Tuning a nanobody against a yippee-like protein

The target is a yippee-like protein from the grass family, Poaceae. The site is made mostly of loops, with some helix and strand, and mixes oily side chains with charged and polar ones.

Target sequence: MGRLFLVTLPPTGDIIYRCKHCDTHLAYATDIISKTFRCKHGKAYLFDNIVNVNVGDKDDRMMTTGLHTVCDIFCVACGSILGWKYLAAFDKSQKYKEGKFILER

Starting nanobody: QVQLVESGGGLVQAGGSLRLSCGASGTIFSIYSYGWYRQASGKQRELVASIDTKGIPAYADSVKGRFTISRDNAKNTVYLQMNSLKPEDTAVYYCKASLVTRRAYLRYWGQGTQVTVSS

Computed backbone of the complex, before any changes:
């Protein structure tokens, strides 16, 4: 069993998003691409980059913008579900999401 | 180590266009993702556009359809073509190089270039 490695986001004056359960660093606010996304429970933000997550199994989901392949993402420290990663977007207009992450608010 | 130099800023009338350039040195250009960010007076720095190592762009909602990011690996340069400029686009524009590894999220910033859009 290996030791858990956590990426620390250096203090730079930027706002850092953290896991609400264990305060693990997840993302800089400057990496938000869009704040207009929604999840089942409210608002969700699309991020260019995140750290300290485990990626779950692939799941094909029909969304209002078409078919996507996503993986749920989980905090590496506490296992809390955080949102999802887009792996594939089948509509050409949605390809900008590929490789990007949703964090639920 | 990584050095980024922005150029192409200036004063422009609303509806006009500018092209920003970001020259990168001190590293292997192709392994980094790049982005353009802006900071208006009294506001926080925000993402404008990013481009990954595969050349896939993403845009903030406020600039979609007006701005285009591109990268030229042969010239070690990232561009931001800004069309249909609005006074709200006035800000200092920064280039960023980033690399996410299993142990670190590396970020390198340029010094910024001022863009001023007059009404």
């Amino acid at each position: 069993m290996g030791r858990l490695f956590l990426v620390t986001l250096p203090p730079t004056g930027d706002i850092i998003y953290r896991c609400k359960h264990c305060d693990t660093h997840l993302a800089y606010a400057t990496d938000i691409i869009s704040k207009t996304f929604r999840c089942k429970h409210g608002k969700a933000y699309l991020f260019d980059n995140i750290v300290n997550v485990n990626v779950g199994d692939k799941d094909d989901r029909m969304m209002t913008t078409g078919l996507h392949t996503v993986c749920d993402i989980f905090c590496v420290a506490c296992g809390s579900i955080l949102g999802w990663k887009y792996l594939a977007a089948f509509d050409k207009s949605q390809k900008y999401k590929e490789g990007k992450f949703i964090l639920e608010r | 180590q990584v050095q980024l130099v922005e150029s192409g800023g200036g004063l422009v009338q609303a509806g006009g266009s500018l092209r920003l350039s970001c020259g990168a040195s001190g590293t292997i250009f192709s392994i980094y993702s790049y982005g353009w960010y802006r900071q208006a007076s009294g506001k926080q720095r925000e993402l404008v556009a990013s481009i990954d190592t595969k050349g896939i762009p993403a845009y903030a909602d406020s600039v979609k359809g007006r701005f285009t990011i591109s990268r030229d690996n042969a010239k070690n340069t990232v561009y931001l073509q800004m069309n249909s400029l609005k006074p709200e686009d006035t800000a200092v524009y920064y280039c960023k190089a980033s690399l996410v590894t299993r142990r670190a999220y590396l970020r390198y910033w340029g010094q910024g270039t001022q863009v001023t859009v007059s009404s």

Residues are numbered sequentially along each chain, without an antibody numbering scheme. All structures and binding outcomes here are computer predictions, not measurements.

In the starting model, the nanobody's CDR3 loop lies against the target's Phe5, Leu9, Tyr28, Asn49 and Val51, and forms salt bridges to its Asp14 and Asp31. CDR2 reaches the target's Asp48, while the framework meets target residues from Thr30 to Ser34. Each step makes one or more swaps in the best design so far and is compared with it.

Step 1. Is the nanobody predicted to bind less or more avidly after changing valine 100 to isoleucine, alanine 104 to threonine and tyrosine 105 to arginine? Prediction: far less avidly.

All of these sit in CDR3. Val100 rests on the target's Asn49, and Ala104 only grazes its Val7. Tyr105 nestles among the target's Leu9, Tyr28, Asp31, Asn49 and Val51, hydrogen bonding to Asp31 and Asn49. The variant has no reliable docked position. Losing so well-connected a ring is a plausible cause, though the swaps cannot be separated here.

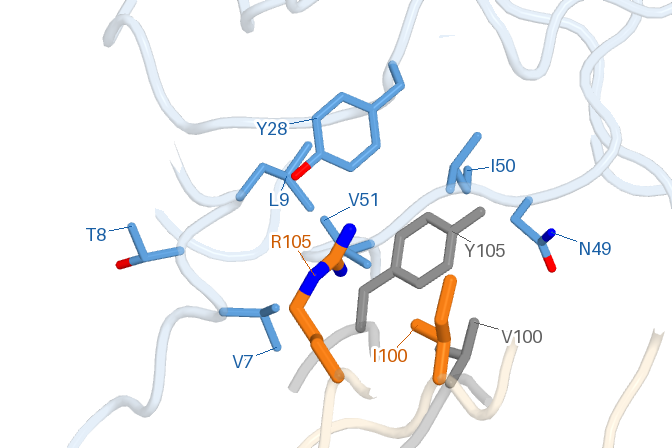
Tyrosine 105 to arginine and valine 100 to isoleucine, laid onto the earlier pose near target Leu9, Tyr28 and Asn49, with old side chains gray, new ones orange and target residues blue. Throughout, dashed lines are the polar contacts of just the one model drawn; a bond that most other predictions lack is treated as absent in the text.

Step 2. How does isoleucine 31 to leucine affect the computed favourability of binding? Prediction: it is essentially unaffected.

Neither side chain makes a lasting contact with the target from this CDR1 position, so the interface probably has little to gain or lose. Ile31 stays.

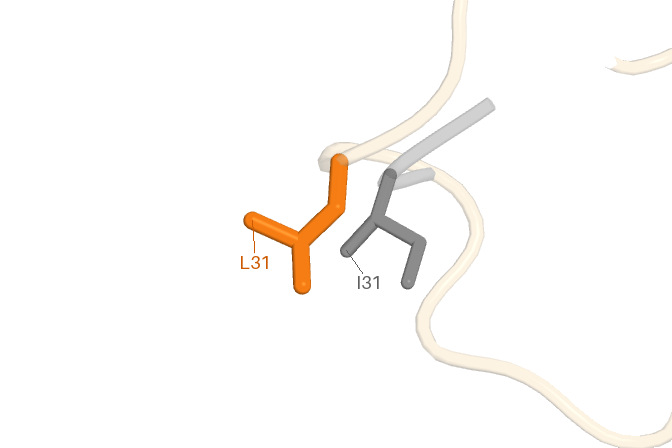
Isoleucine 31 to leucine, with no target residue close enough to draw.

Step 3. Would serine 50 to isoleucine, isoleucine 56 to proline and valine 100 to proline make a stronger or weaker candidate? Prediction: much weaker, it seems.

In CDR2, Ser50 hydrogen bonds to the target's Asp48 and Ile56 brushes its Lys95, while CDR3's Val100 leans on its Asn49. With the swaps, the model cannot place the nanobody confidently. Proline restricts the backbone and might distort either loop, but no single swap can be blamed. The starting design stands.

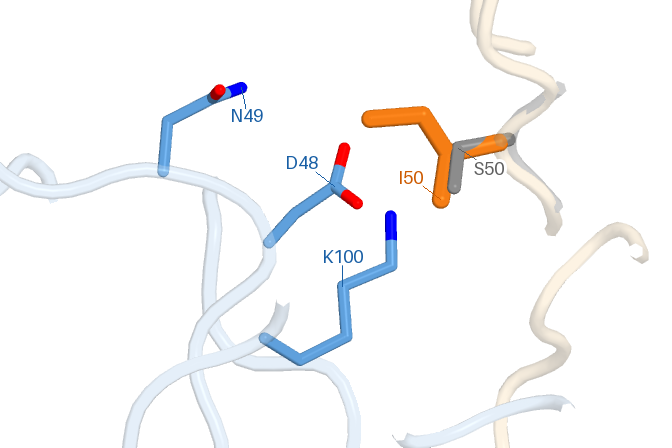
Serine 50 to isoleucine, laid onto the earlier pose beside target Asp48, Asn49 and Lys100.

Step 4. Should we expect less or more avid binding from alanine 58 to valine, tyrosine 59 to phenylalanine and tyrosine 105 to glutamine? Prediction: far less avid.

CDR2's Ala58 and Tyr59 only skim the target, both near its Ile33. Glutamine at 105 can make hydrogen bonds but offers no ring to the target's Leu9 and Tyr28. No convincing complex emerges. Suspicion falls on position 105 again, although the CDR2 swaps may contribute.

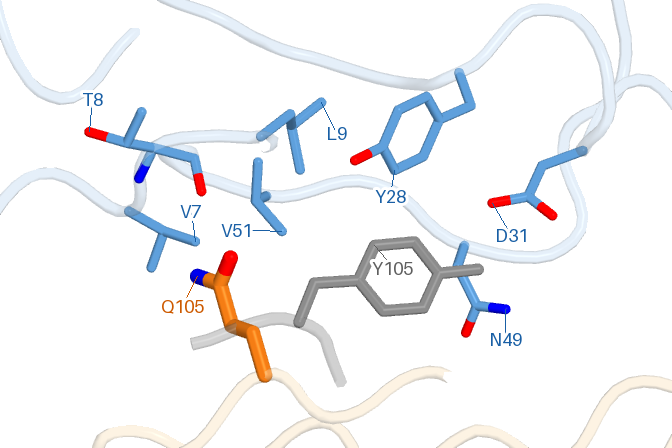
Tyrosine 105 to glutamine, laid onto the earlier pose among target Leu9, Tyr28, Asp31 and Asn49.

Step 5. What does tyrosine 105 to histidine do to the modelled favourability of binding? Prediction: it goes down sharply.

This swap alone is enough to leave the docking uncertain. Histidine is aromatic, but smaller and more polar than tyrosine. It probably cannot both cover the target's Leu9 and Val51 and reach its Asp31. Tyr105 stays.

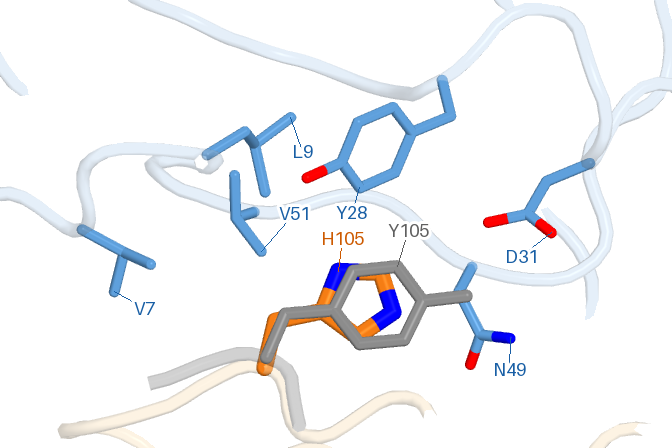
Tyrosine 105 to histidine, with target Leu9, Tyr28, Asp31, Asn49 and Val51.

Step 6. Would tyrosine 59 to methionine give a stronger or weaker candidate? Prediction: stronger, it seems.

This CDR2 residue has only a glancing contact with the target's Ile33, both as a rigid ring and as a flexible methionine. The contacts do not explain the gain. Met59 is carried forward in the new best design so far.

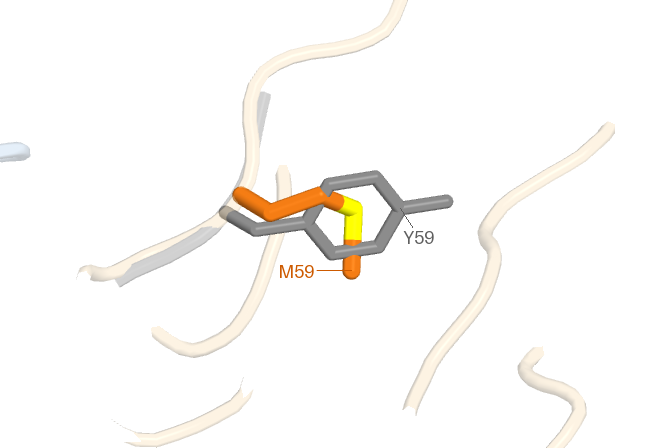
Tyrosine 59 to methionine, with no target residue near enough to show.

Step 7. Is the tyrosine 105 to tryptophan variant predicted to bind less or more avidly? Prediction: far less avidly.

Tryptophan sits against the same target residues as tyrosine, but the hydrogen bonds to Asp31 and Asn49 disappear. The nanobody's Arg107 also loses its salt bridge to the target's Asp14. A large ring is apparently not enough without a well-placed polar group, so tyrosine is kept.

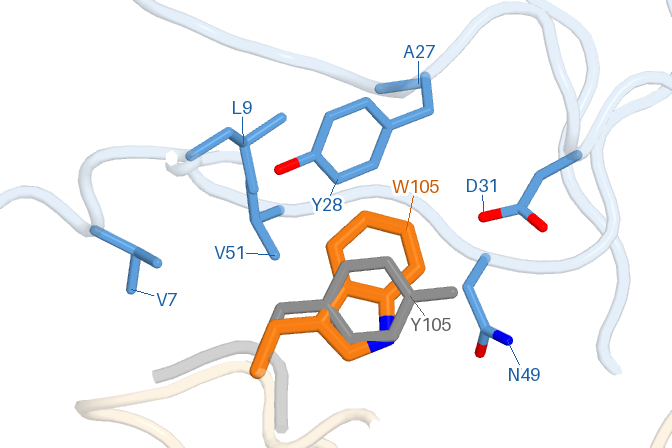
Tyrosine 105 to tryptophan, surrounded by target Leu9, Tyr28, Asp31, Asn49 and Val51.

Step 8. How is the computed favourability of binding affected by arginine 103 to leucine? Prediction: it hardly moves.

Both side chains lie against the target's Phe5, which suggests that this CDR3 position uses its hydrocarbon more than its charge. The nanobody's Lys64 gains a hydrogen bond to the target's Tyr96, with no evident benefit. The swap is not kept.

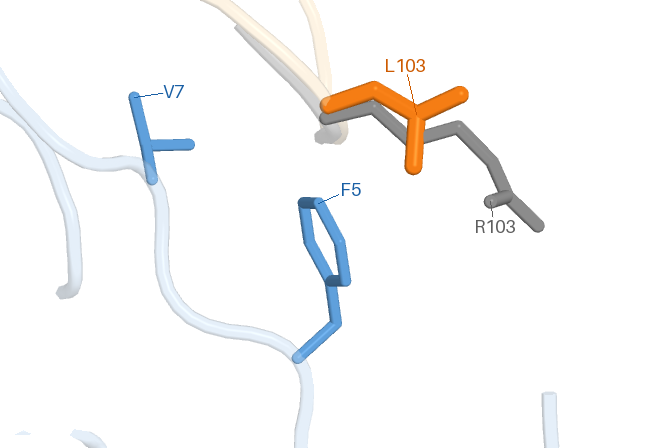
Arginine 103 to leucine, next to target Phe5 and Val7.

Step 9. Would alanine 104 to glutamate make a stronger or weaker candidate? Prediction: neither; it seems equivalent.

Like alanine, glutamate only grazes the target's Val7. This CDR3 side chain is probably exposed enough for water to accommodate the charge. Ala104 remains.

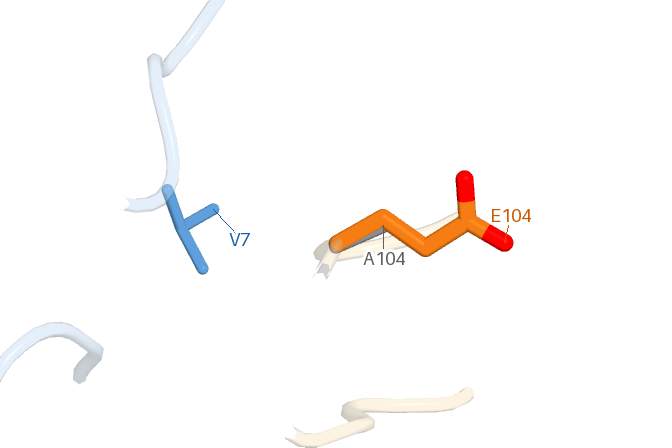
Alanine 104 to glutamate, near target Val7.

Step 10. Should we expect less or more avid binding from isoleucine 56 to glutamine, arginine 103 to lysine and arginine 107 to serine? Prediction: more avid.

Gln56 settles against the target's Lys95 and Tyr96, which isoleucine only brushed, and Lys103 keeps the contact with its Phe5. At the end of CDR3, Ser107 gives up arginine's salt bridge to the target's Asp14 and its hydrogen bond and packing with Tyr28.

The framework moves in: its Arg45 now pairs with the target's Asp14 and rests on Thr30, and its Gln44 meets the target's Ile15. Meanwhile, the nanobody's Tyr37 loses its hydrogen bond to the target's Asp31, and Tyr105 loses its packing on Asp31 and its hydrogen bond to Asn49. This rearrangement may underlie the gain, but no swap can take the credit alone. All three are carried forward.

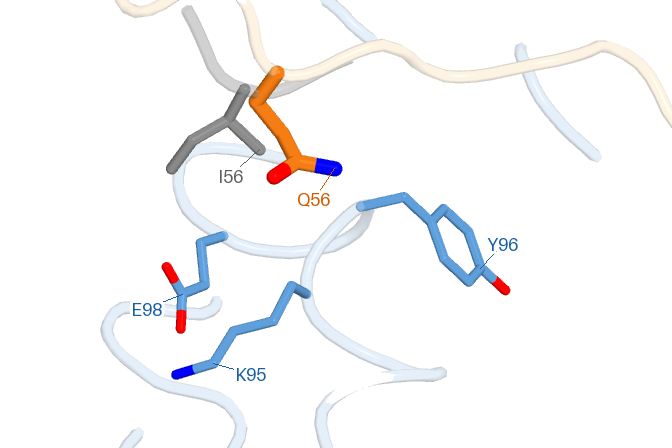
Isoleucine 56 to glutamine, beside target Lys95, Tyr96 and Glu98.

Step 11. How does changing glutamine 56 back to isoleucine affect the modelled favourability of binding? Prediction: it stays about level.

The contact with the target's Lys95 and Tyr96 loosens at no clear cost. Gln56 is therefore unlikely to account for the previous gain, which points toward the swaps at 103 and 107 without separating them. Glutamine stays.

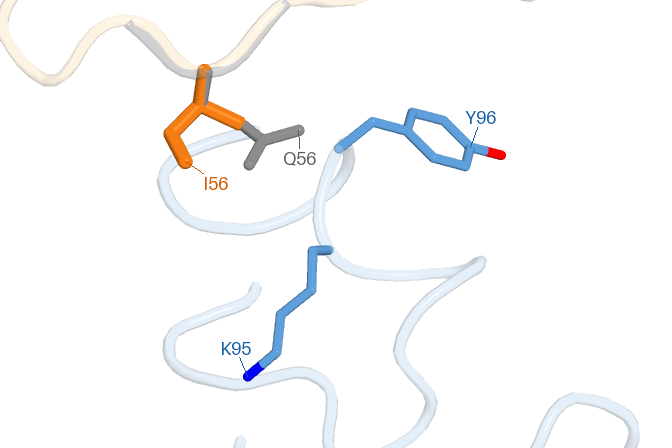
Glutamine 56 to isoleucine, by target Lys95 and Tyr96.

Step 12. Would serine 50 to valine give a stronger or weaker candidate? Prediction: stronger, it seems.

Valine trades serine's hydrogen bond to the target's Asp48 for a packing contact with the same residue. The nanobody's Leu47 and Tyr105 also close in on the target's Asp31. A snugger fit may be worth more here than the hydrogen bond. This need not extend to the larger isoleucine, which was tried only alongside the prolines of step 3. Val50 joins the best design so far.

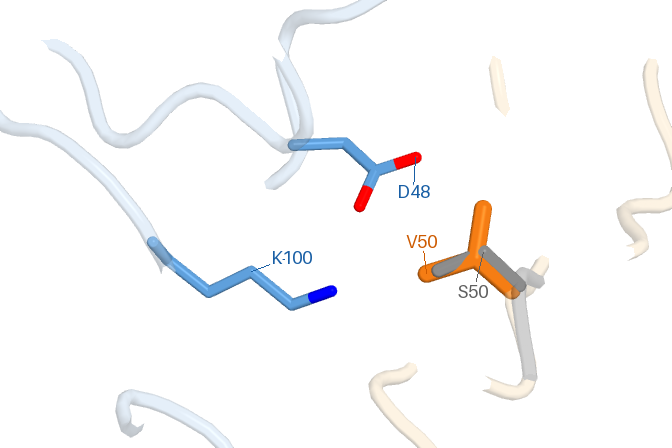
Serine 50 to valine, with target Asp48 and Lys100.

Step 13. In this updated design, is tyrosine 105 to tryptophan predicted to bind less or more avidly? Prediction: far less avidly.

Tryptophan touches more of the target than tyrosine does, adding Asn49 and Ile50, yet it again lacks the hydrogen bond to Asp31. That bond is lost in both tryptophan variants, so it may matter more than extra surface, though the bulkier ring could also fit awkwardly. Tyr105 is retained.

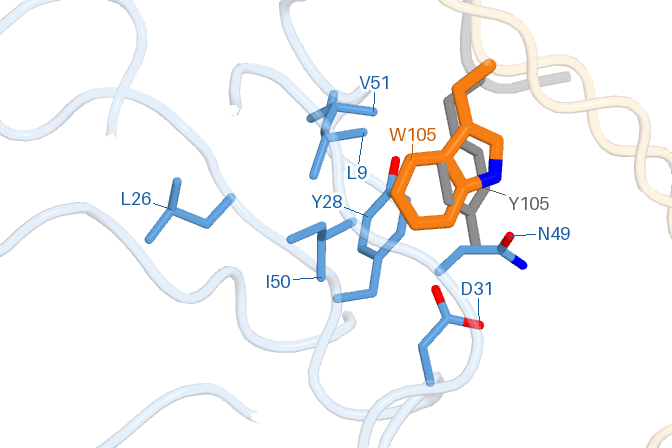
Tyrosine 105 to tryptophan, among target Leu9, Tyr28, Asp31, Asn49, Ile50 and Val51.

Step 14. What happens to the computed favourability of binding with alanine 58 to tyrosine? Prediction: it drops steeply.

By now, Ala58 is tucked against the target's Ile33 and Tyr96. With tyrosine there, the model finds no dependable arrangement for the complex. The space probably suits only a small side chain, an idea consistent with step 4, which included valine here. Alanine stays.

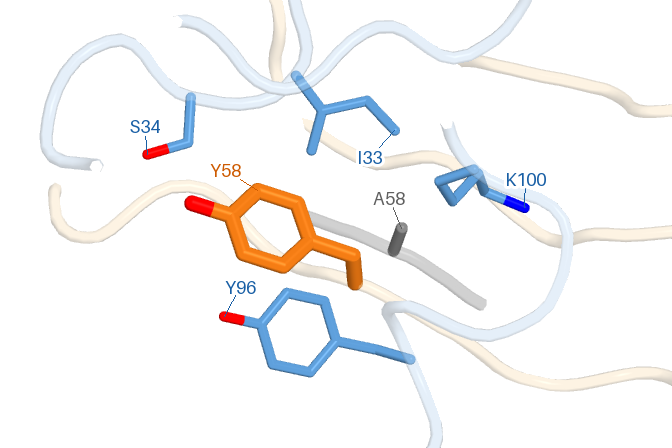
Alanine 58 to tyrosine, near target Ile33, Ser34, Tyr96 and Lys100.

Step 15. Would arginine 102 to serine make a stronger or weaker candidate? Prediction: neither; it looks much the same.

Arg102, in CDR3, just skims the target's Val7, and serine skims Val7 and Phe5. The long charged side chain appears to contribute little, but removing it brings no advantage, so it remains.

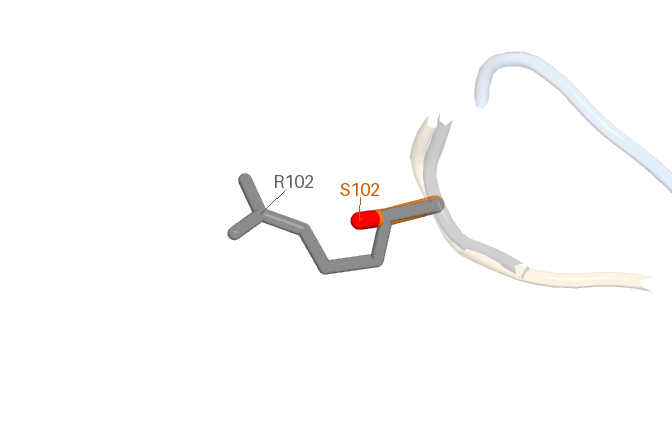
Arginine 102 to serine, with no target residue within drawing range.

Step 16. With Val50 in place, should glutamine 56 to isoleucine bind less or more avidly in the model? Prediction: about equally avidly.

As before, isoleucine makes lighter contact than glutamine with the target's Lys95 and Tyr96. This spot seems to accept either a polar or an oily side chain. Gln56 is kept.

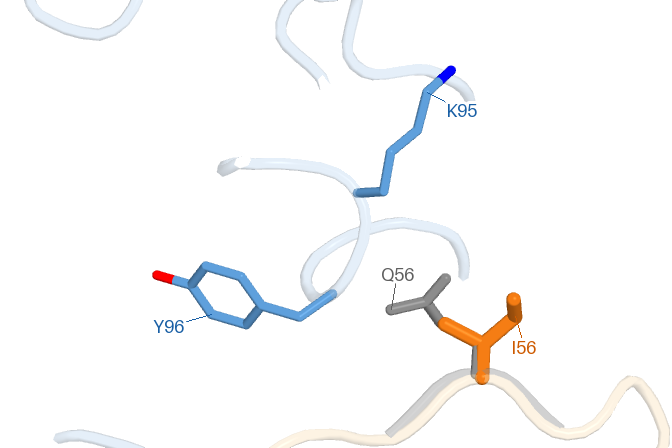
Glutamine 56 to isoleucine, alongside target Lys95 and Tyr96.

Step 17. How is the modelled favourability of binding affected by arginine 102 to leucine? Prediction: it is largely unaffected.

Where arginine brushed the target's Val7, leucine nestles against its Val53 and Phe101 and makes a backbone-to-backbone hydrogen bond with its Asn52. These contacts look attractive, and it is unclear why they bring no gain. Arg102 stays.

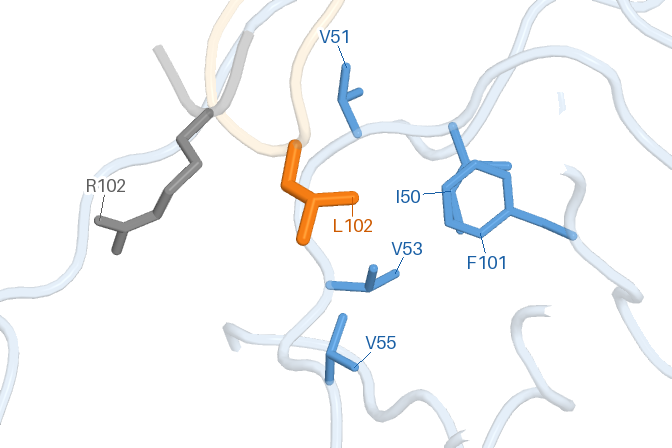
Arginine 102 to leucine, with target Val51, Val53 and Phe101.

Step 18. Would tyrosine 105 to valine give a stronger or weaker candidate? Prediction: much weaker, it seems.

Valine is probably too short to span the target's Leu9, Tyr28 and Val51, and its side chain cannot hydrogen bond to Asp31. The variant has no trustworthy bound position and is set aside.

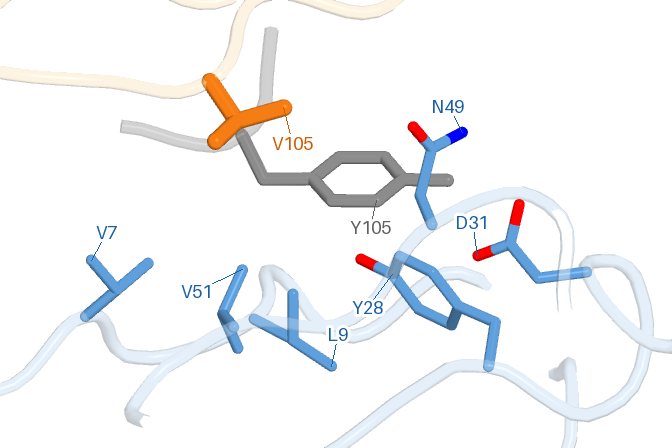
Tyrosine 105 to valine, laid onto the earlier pose near target Leu9, Tyr28, Asp31 and Val51.

The best design overall comes from step 12. It carries serine 50 to valine, isoleucine 56 to glutamine, tyrosine 59 to methionine, arginine 103 to lysine and arginine 107 to serine. It is predicted to bind far better than the starting nanobody, with a confidently modelled interface.

Final nanobody: QVQLVESGGGLVQAGGSLRLSCGASGTIFSIYSYGWYRQASGKQRELVAVIDTKGQPAMADSVKGRFTISRDNAKNTVYLQMNSLKPEDTAVYYCKASLVTRKAYLSYWGQGTQVTVSS

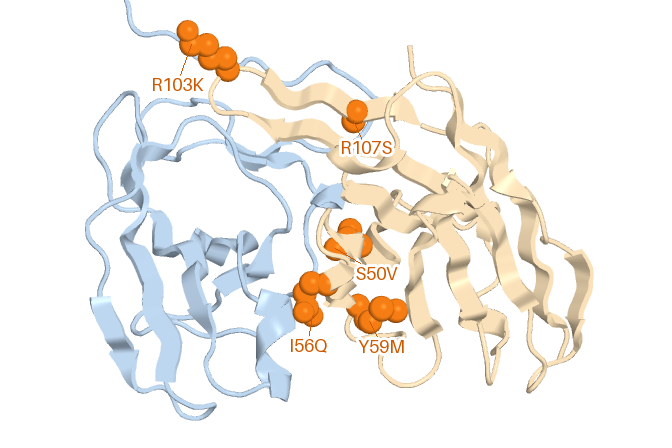
The final complex, with the target pale blue, the nanobody pale orange and the side chains that differ from the start as orange spheres.

What does this target want from a binder? Above all, the predictions favor tyrosine at 105, set among the target's Leu9, Tyr28 and Val51 and hydrogen bonded to its Asp31. In CDR2 they favor a small alanine at 58 against the target's Ile33 and Tyr96, a compact valine at 50 against its Asp48 and, for unexplained reasons, methionine at 59. Lys103 and Ser107 are favored as a pair, with a hydrocarbon stretch at 103 apparently enough to cover the target's Phe5.

The modelled interface also draws on residues never tested alone. The nanobody's Arg45 and Lys96 supply positive charges for the target's Asp14 and Asp31, its Tyr37, Gln44, Leu47 and Val100 provide packing, and its Asp61 hydrogen bonds to the target's Ser34 and Thr36.

Nanobody positions 31, 56, 102 and 104 tolerate the single swaps tried, without gaining from them. The predictions argue against replacing Tyr105, even with another ring, and against bulk at 58, and they give reason for caution with prolines in the contacting loops. They also show that more contacts need not mean better predicted binding.